The target was a right-handed parallel beta-helix repeat-containing protein, or possibly a single domain of it.

Target sequence: MAVTFDGNRSRITAGGVHNNNIGVMTLDSSTISNNESAMAGGINNRGRLVVINSTISNNRSNYSAGIEIRGVLTLTNSTVSGNAAREGGGLVVKLMVHNDGVSMSNTILAGNTAEEGPDCLGIVSSLGRNLIGIDSDCGFIPSEGDTMGTEAQPIDPRLGSLAANGGPTATNALLPGSPAIDASADGSCPPVDQRGVSRPRGSSCDIGAFER

The design began as a minibinder of 93 residues: MEFTARSLLYKKGDKYILKSTSEDGNEFEYELDKEKMSALIAYKNPETIARIVRFQLKSAVKEYYGNDDIEVELLSLDKDGDDFDFRFRVTVN

Predicted structure:
Amino acid sequence: MAVTFDGNRSRITAGGVHNNNIGVMTLDSSTISNNESAMAGGINNRGRLVVINSTISNNRSNYSAGIEIRGVLTLTNSTVSGNAAREGGGLVVKLMVHNDGVSMSNTILAGNTAEEGPDCLGIVSSLGRNLIGIDSDCGFIPSEGDTMGTEAQPIDPRLGSLAANGGPTATNALLPGSPAIDASADGSCPPVDQRGVSRPRGSSCDIGAFER
Amino acid sequence: MEFTARSLLYKKGDKYILKSTSEDGNEFEYELDKEKMSALIAYKNPETIARIVRFQLKSAVKEYYGNDDIEVELLSLDKDGDDFDFRFRVTVN
Repeated sequence: MAVTFDGNRSRITAGGVHNNNIGVMTLDSSTISNNESAMAGGINNRGRLVVINSTISNNRSNYSAGIEIRGVLTLTNSTVSGNAAREGGGLVVKLMVHNDGVSMSNTILAGNTAEEGPDCLGIVSSLGRNLIGIDSDCGFIPSEGDTMGTEAQPIDPRLGSLAANGGPTATNALLPGSPAIDASADGSCPPVDQRGVSRPRGSSCDIGAFER
Repeated sequence: MEFTARSLLYKKGDKYILKSTSEDGNEFEYELDKEKMSALIAYKNPETIARIVRFQLKSAVKEYYGNDDIEVELLSLDKDGDDFDFRFRVTVN
């Protein structure tokens, strides 16, 4: 189910998407972009959320620009980039009343900005083959195929600007030389990317929402 | 308004507990997966653990006061084995 949440504003709650504590939501081949809020720019999830083949890009907030999680998240073959906050640019996981799980695989979490936790804050379980731009403030333990940068040597995901690159929703293309190209394993990726393009295009599938 | 808070991160049975208490009388307590938390403590330096705990305290205080203009500053970090005792200054503007 491909949807676009673009250009939304809120003073207090999520700018783009809000999933309440009893909610069960899947975002597939979707774009959450250019949303703005004081508390959670793109996504505020208090329930169970699955995000696959999706782009969360260019959202802005004071606290938690891309994705804020208080519940359960599974994040697969997605791109979280270009989000900006004072704290928590990309992914923010809060330790609240429930010790719910947040796990990710085959995902780009890079190119986000913040004074603290530019790409992530909180505890995140890796299911492997993720690309993390800056892990210095992350509670992220690497697993098979993970690649992590530091504040001193951040990983540049080499992404194009958010644009119409085919398919129903906007994406950040992988540019030539991107470390995400062919960086995952066959059989671990969805059969198509966010645009509906078959995976793999090269020797193995790409990390993120876009297959080059 | 300014007050201090103490956050304890410690093993209890098959869990880790993060318990924060503050001079304004508030308490916040979270249970954490023991194996995940033990692995994180072994992998990350204590300063990174402090930043995660600081962020969680800041988030809880923002919710309590309904105010996003909160600052939390680490005053001290004491580690005993895999248990931690943090002290913070909290400023509510």

The site spanned several strands of the target and their adjoining loops. Val92, Leu95, Leu121, Ile123 and Ile141 offered a nonpolar surface, while Glu87, Glu116, Asp135 and Asp137 supplied negative charge from the loops. The starting binder met this site mainly through its two helices and its third strand. Each mutant was built on the best design so far, the incumbent, and compared with it. All structures and outcomes described here were predicted by a model, and none was measured in an experiment.

The first mutant, Leu32Tyr with Ile52Val, scored above the starting design and became the incumbent. On the binder's third strand, Leu32 had rested against the target's Leu95, whereas Tyr32 lay against Ile123. In the second helix, Ile52 had only grazed target residues Asp137 to Gly139, and the smaller Val52 also settled on Ile123. Better coverage of that nonpolar side chain may have outweighed a lost hydrogen bond between the binder's Lys36 and the target's Ser125.

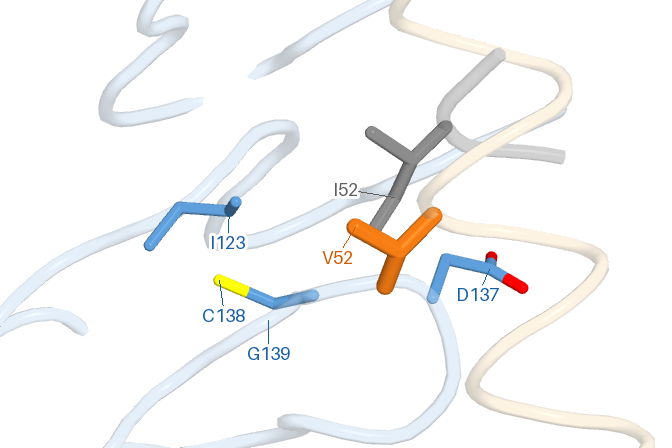
Ile52Val, with the old side chain in gray, the new one in orange and target residues Ile123, Asp137, Cys138 and Gly139 in blue. Dashes in these pictures mark polar contacts in a single prediction; the discussion ignores those that don't recur across predictions.

Tyr43Lys with Ser59Arg scored below the incumbent and was discarded. In the first helix, Tyr43 had hydrogen-bonded to the target's Asp135 and touched Pro142 and Met148; lysine kept only Pro142, adding a bond to its backbone. Arg59, in the second helix, pressed against the target's Lys94, which serine had hardly reached. The binder's Lys44 also lost two hydrogen bonds to the target backbone, so either those losses or the meeting of positive side chains could have been responsible.

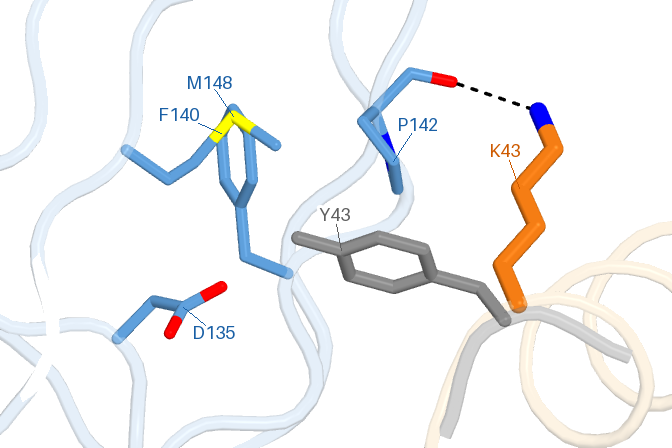
Tyr43Lys beside target residues Asp135, Phe140, Pro142 and Met148.

Combining Lys44Arg with Arg51Ser gave a mutant that scored above the incumbent, and both substitutions were kept. In the loop after the first helix, Arg44 preserved the salt bridge to the target's Asp135 and bonded to the backbone of Cys138 and Phe140, where lysine had used Asp135 and Cys138. Ser51 replaced a salt bridge to the target's Asp137 with a hydrogen bond. The binder's Arg54 now paired with Asp137, and its Lys58 with Glu116, suggesting a better distribution of charge along the acidic loops.

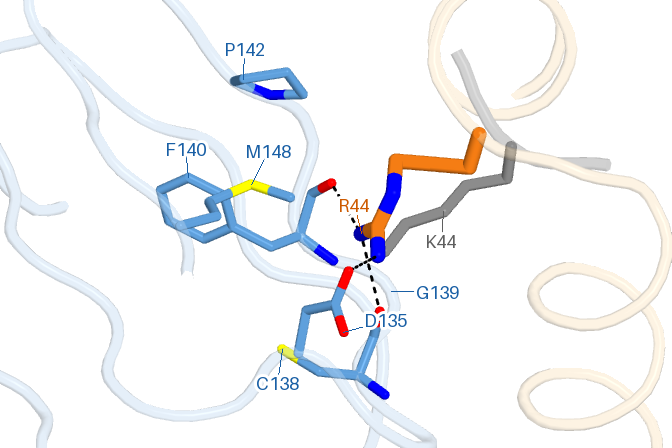
Lys44Arg with target residues Asp135, Cys138, Phe140, Pro142 and Met148.

Tyr32Phe and Phe55Tyr together scored level with the incumbent, which stayed in place. Phe32 met the target's Ile123 as tyrosine had, so the hydroxyl appeared dispensable there. In the second helix, Tyr55 retained the target's Val92 and Leu121 but gave up Lys94 and Gly122, while the binder's Ala39 gained contact with Ile141.

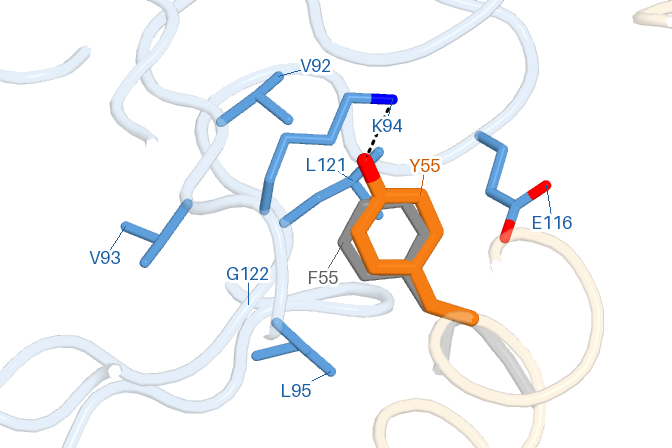
Phe55Tyr among target residues Val92, Lys94, Leu121 and Gly122.

A mutant carrying Lys15Tyr and Tyr43Lys scored above the incumbent and replaced it. Lys15, on the second strand, had lacked a stable partner, but Tyr15 lay against the target's His98. Lys43 again bonded to the backbone of the target's Pro142, and the neighbouring Arg44 gained contacts with Pro142 and Met148. Tyr43Lys had earlier been part of a losing pair, so the difference probably lay in its companion substitution or in the arginine now beside it.

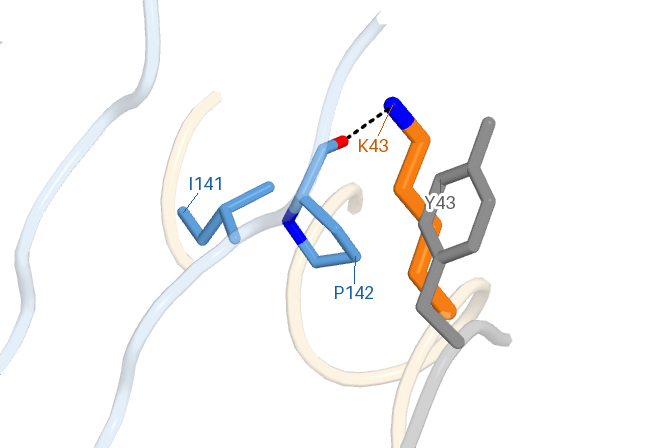
Tyr43Lys next to target residues Ile141 and Pro142.

With Tyr16Arg and Ile70Val, the design scored about the same as the incumbent, and neither was retained. Position 16, on the second strand, made no lasting target contact in either form, and Val70, on the fourth, only brushed the target's Glu87. The binder's Glu71 came near that same acid without an evident net cost.

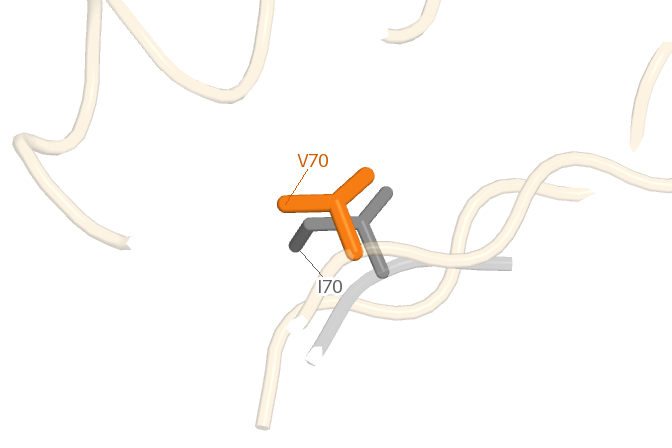
Ile70Val, with no target residue near enough to be drawn.

Thr4Ile with Glu31Asn also scored on a par with the incumbent and was set aside. Neither position, on the first and third strands respectively, engaged the target steadily before or after, which was consistent with the unchanged outcome.

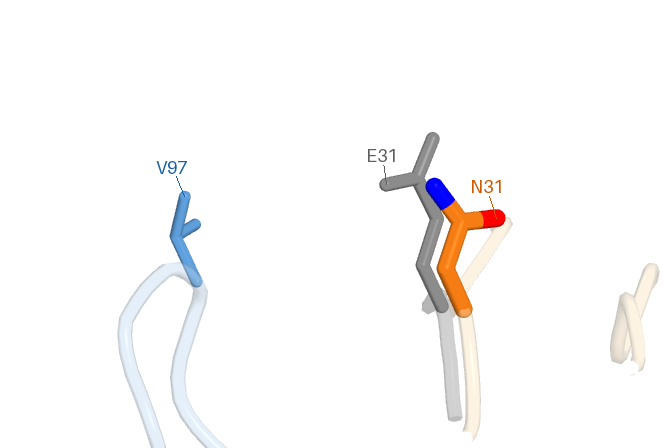
Glu31Asn near target residue Val97.

The pairing of Glu31Asp and Leu40Ala scored far below the incumbent. From the first helix, Leu40 had covered the target's Ile123, Gly139 and Ile141, of which alanine reached only Ile141. Asp31 gained a hydrogen bond to the target's His98, but the binder's Asp33 approached the like-charged Asp100, and Arg44 lost its contacts with Pro142 and Met148. The removal of nonpolar bulk at position 40 seemed the likeliest cause, although it was not tested alone.

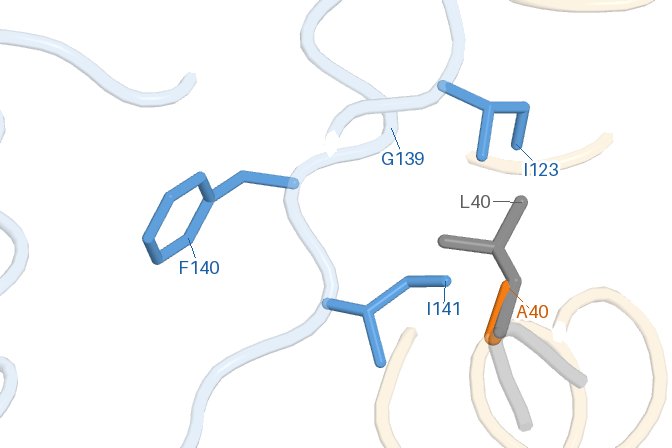
Leu40Ala facing target residues Ile123, Gly139, Phe140 and Ile141.

Glu31Trp with Val52Ser likewise fell far below the incumbent. Trp31 made a new contact with the target's His98, while Ser52 left Ile123 and scarcely reached Gly139. A small polar side chain is a poor cover for an isoleucine, and that loss plausibly outweighed the gains, which included a hydrogen bond from the binder's Gln56 to the backbone of the target's Leu95.

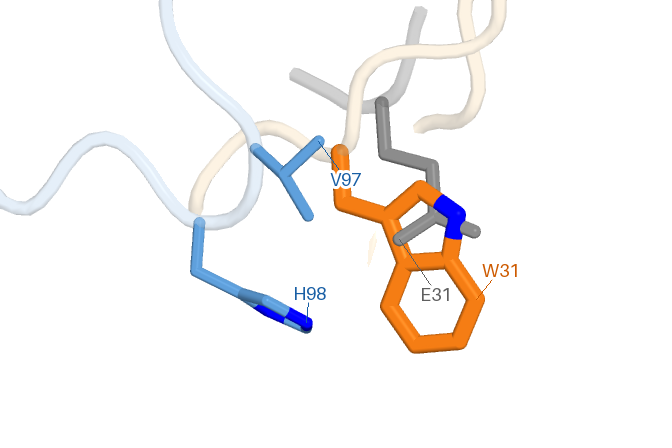
Glu31Trp alongside target residues Val97 and His98.

When Tyr15Leu was combined with Val52Lys, the mutant scored far below the incumbent. Leu15 kept little of the tyrosine's contact with the target's His98, and the binder's Arg44 again withdrew from Pro142 and Met148. Lys52 still lay against the target's Ile123, but it brought a charge to a nonpolar surface, where shedding water would be expected to be costly.

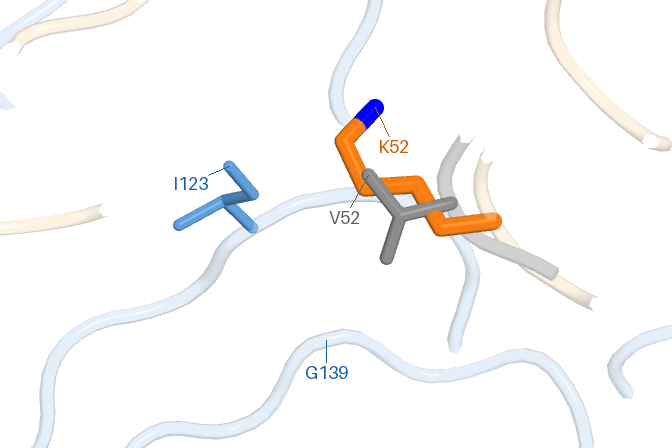
Val52Lys with target residues Ile123 and Gly139.

Tyr30Leu and Lys58Leu produced a design that scored below the incumbent. On the third strand, Tyr30 had leaned on the target's Leu95, whereas leucine found no steady partner. In the second helix, Leu58 could not replace the lysine's salt bridges to the target's Glu87 and Glu116. The binder's Tyr32 also parted from Leu95 and its Arg54 from Asp137, so both packing and charge pairing may have suffered.

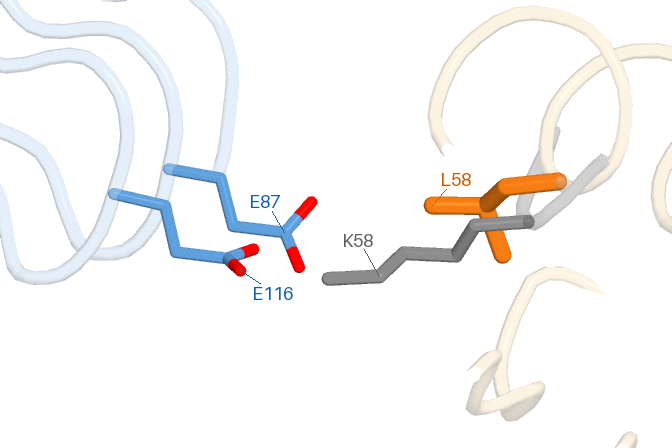
Lys58Leu beside target residues Glu87 and Glu116.

Tyr30Asp with Glu31Gly scored level with the incumbent and was not adopted. Asp30 maintained the contact with the target's Leu95, and Gly31 lightly touched Leu95, Met96 and Val97. An aromatic ring was therefore apparently unnecessary at binder position 30, which suggested that the preceding mutant had suffered from losing the Leu95 contacts or the salt bridges.

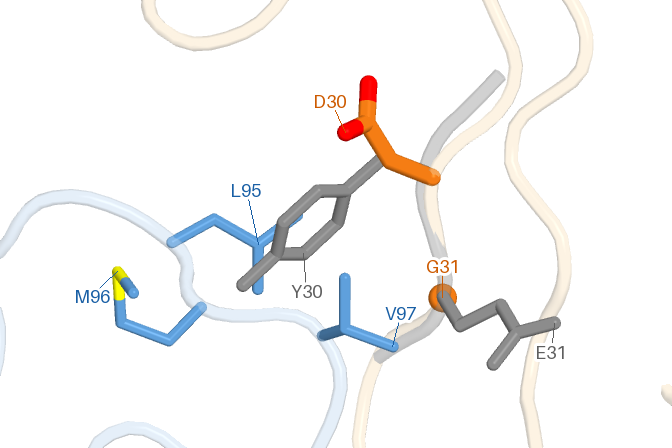
Tyr30Asp and Glu31Gly near target residues Leu95, Met96 and Val97.

The mutant bearing Arg44Val and Phe55Trp scored far below the incumbent. Valine gave up the arginine's salt bridge, backbone hydrogen bonds and packing, leaving only a glancing contact with the target's Phe140. Trp55 retained Val92, Lys94 and Leu121 on the target and lost Gly122. The contacts pointed mainly to position 44, although a cost from the larger ring could not be excluded.

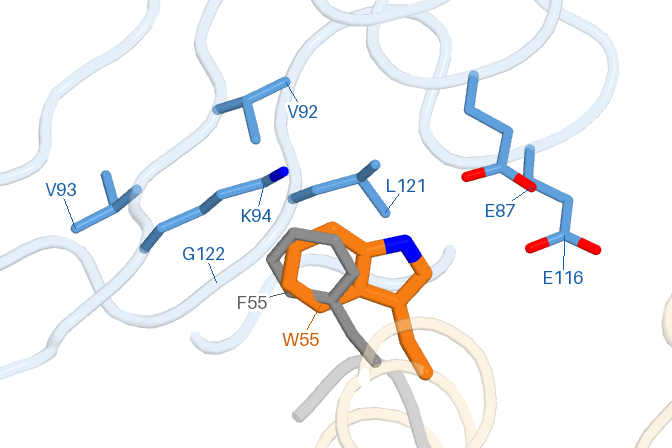
Phe55Trp among target residues Val92, Lys94, Leu121 and Gly122.

Arg44Phe with Val52Leu also came out far below the incumbent. Both new side chains lay against the target's Gly139, with Phe44 abandoning the arginine's polar network and Leu52 leaving Ile123. The binder's Lys43 and Arg54 lost their bonds to Pro142 and Asp137, respectively. Nonpolar bulk apparently could not stand in for a charged hydrogen-bond donor, and leucine may have fitted poorly in the space held by valine.

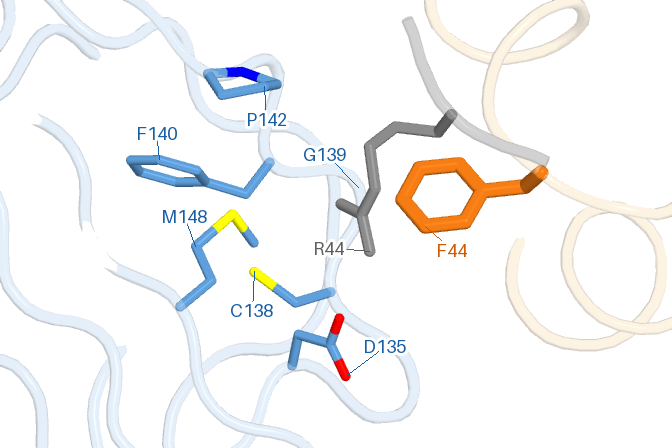
Arg44Phe with target residues Asp135, Cys138, Gly139, Phe140 and Pro142.

Tyr32Lys together with Ala39Ile scored below the incumbent. Tyr32 had come to span the target's Leu95 and Ile123, and lysine exchanged both for a hydrogen bond to the backbone of Met96. In the first helix, Ile39 met the target's Ile141 as alanine already had. Loss of the ring was a plausible cause, though the binder's Lys43, Arg44 and Phe55 also lost interactions.

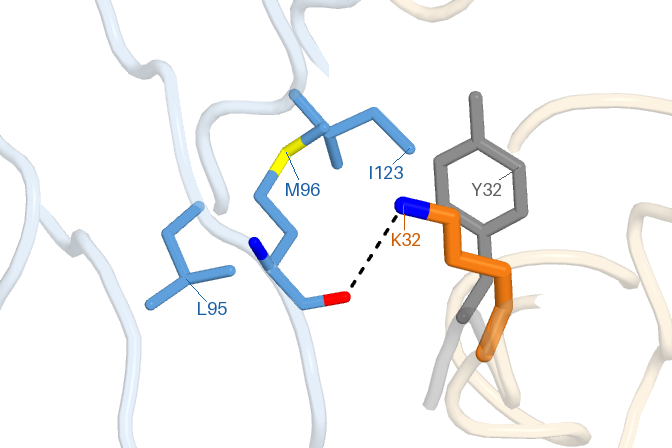
Tyr32Lys facing target residues Leu95, Met96 and Ile123.

The best design overall was therefore the fifth mutant, which carried Lys15Tyr, Leu32Tyr, Tyr43Lys, Lys44Arg, Arg51Ser and Ile52Val. It scored far above the starting design, and its interface was predicted with confidence.

Final sequence: MEFTARSLLYKKGDYYILKSTSEDGNEFEYEYDKEKMSALIAKRNPETIASVVRFQLKSAVKEYYGNDDIEVELLSLDKDGDDFDFRFRVTVN

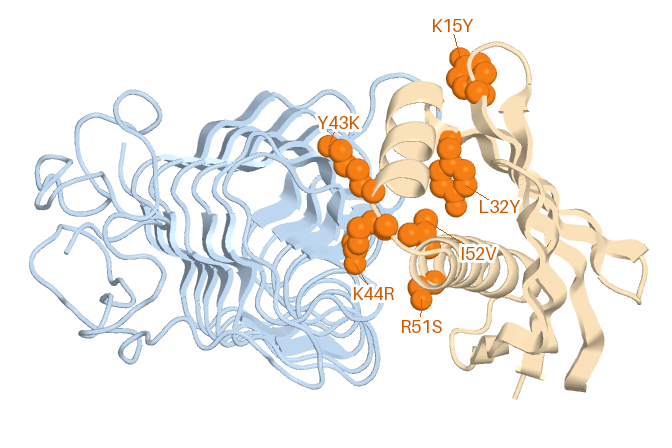
The final complex, with the target in pale blue, the binder in pale orange and the side chains that differ from the start as orange spheres.

Taken together, the predictions favored a binder that covered the target's nonpolar surface and met its acidic loops with positive charge, although paired substitutions left each position's role an inference. The nonpolar cover came from leucine at binder position 40, a compact valine at 52 and an aromatic ring at 32, all on the target's Ile123, with phenylalanine or tyrosine at 55 over Val92 and Leu121. At the loops, the preferred binder used Arg44 to engage the target's Asp135 and nearby backbone, Ser51 to meet Asp137, and Arg54 and Lys58 to pair with Glu87, Glu116 and Asp137. Its Tyr15 and Lys43 extended the interface at the target's His98 and Pro142, while binder positions 4, 16, 31 and 70 tolerated some change. The predictions disfavored designs that shortened Leu40, placed polar or charged residues at 32 or 52, or exchanged Arg44 or Lys58 for nonpolar side chains.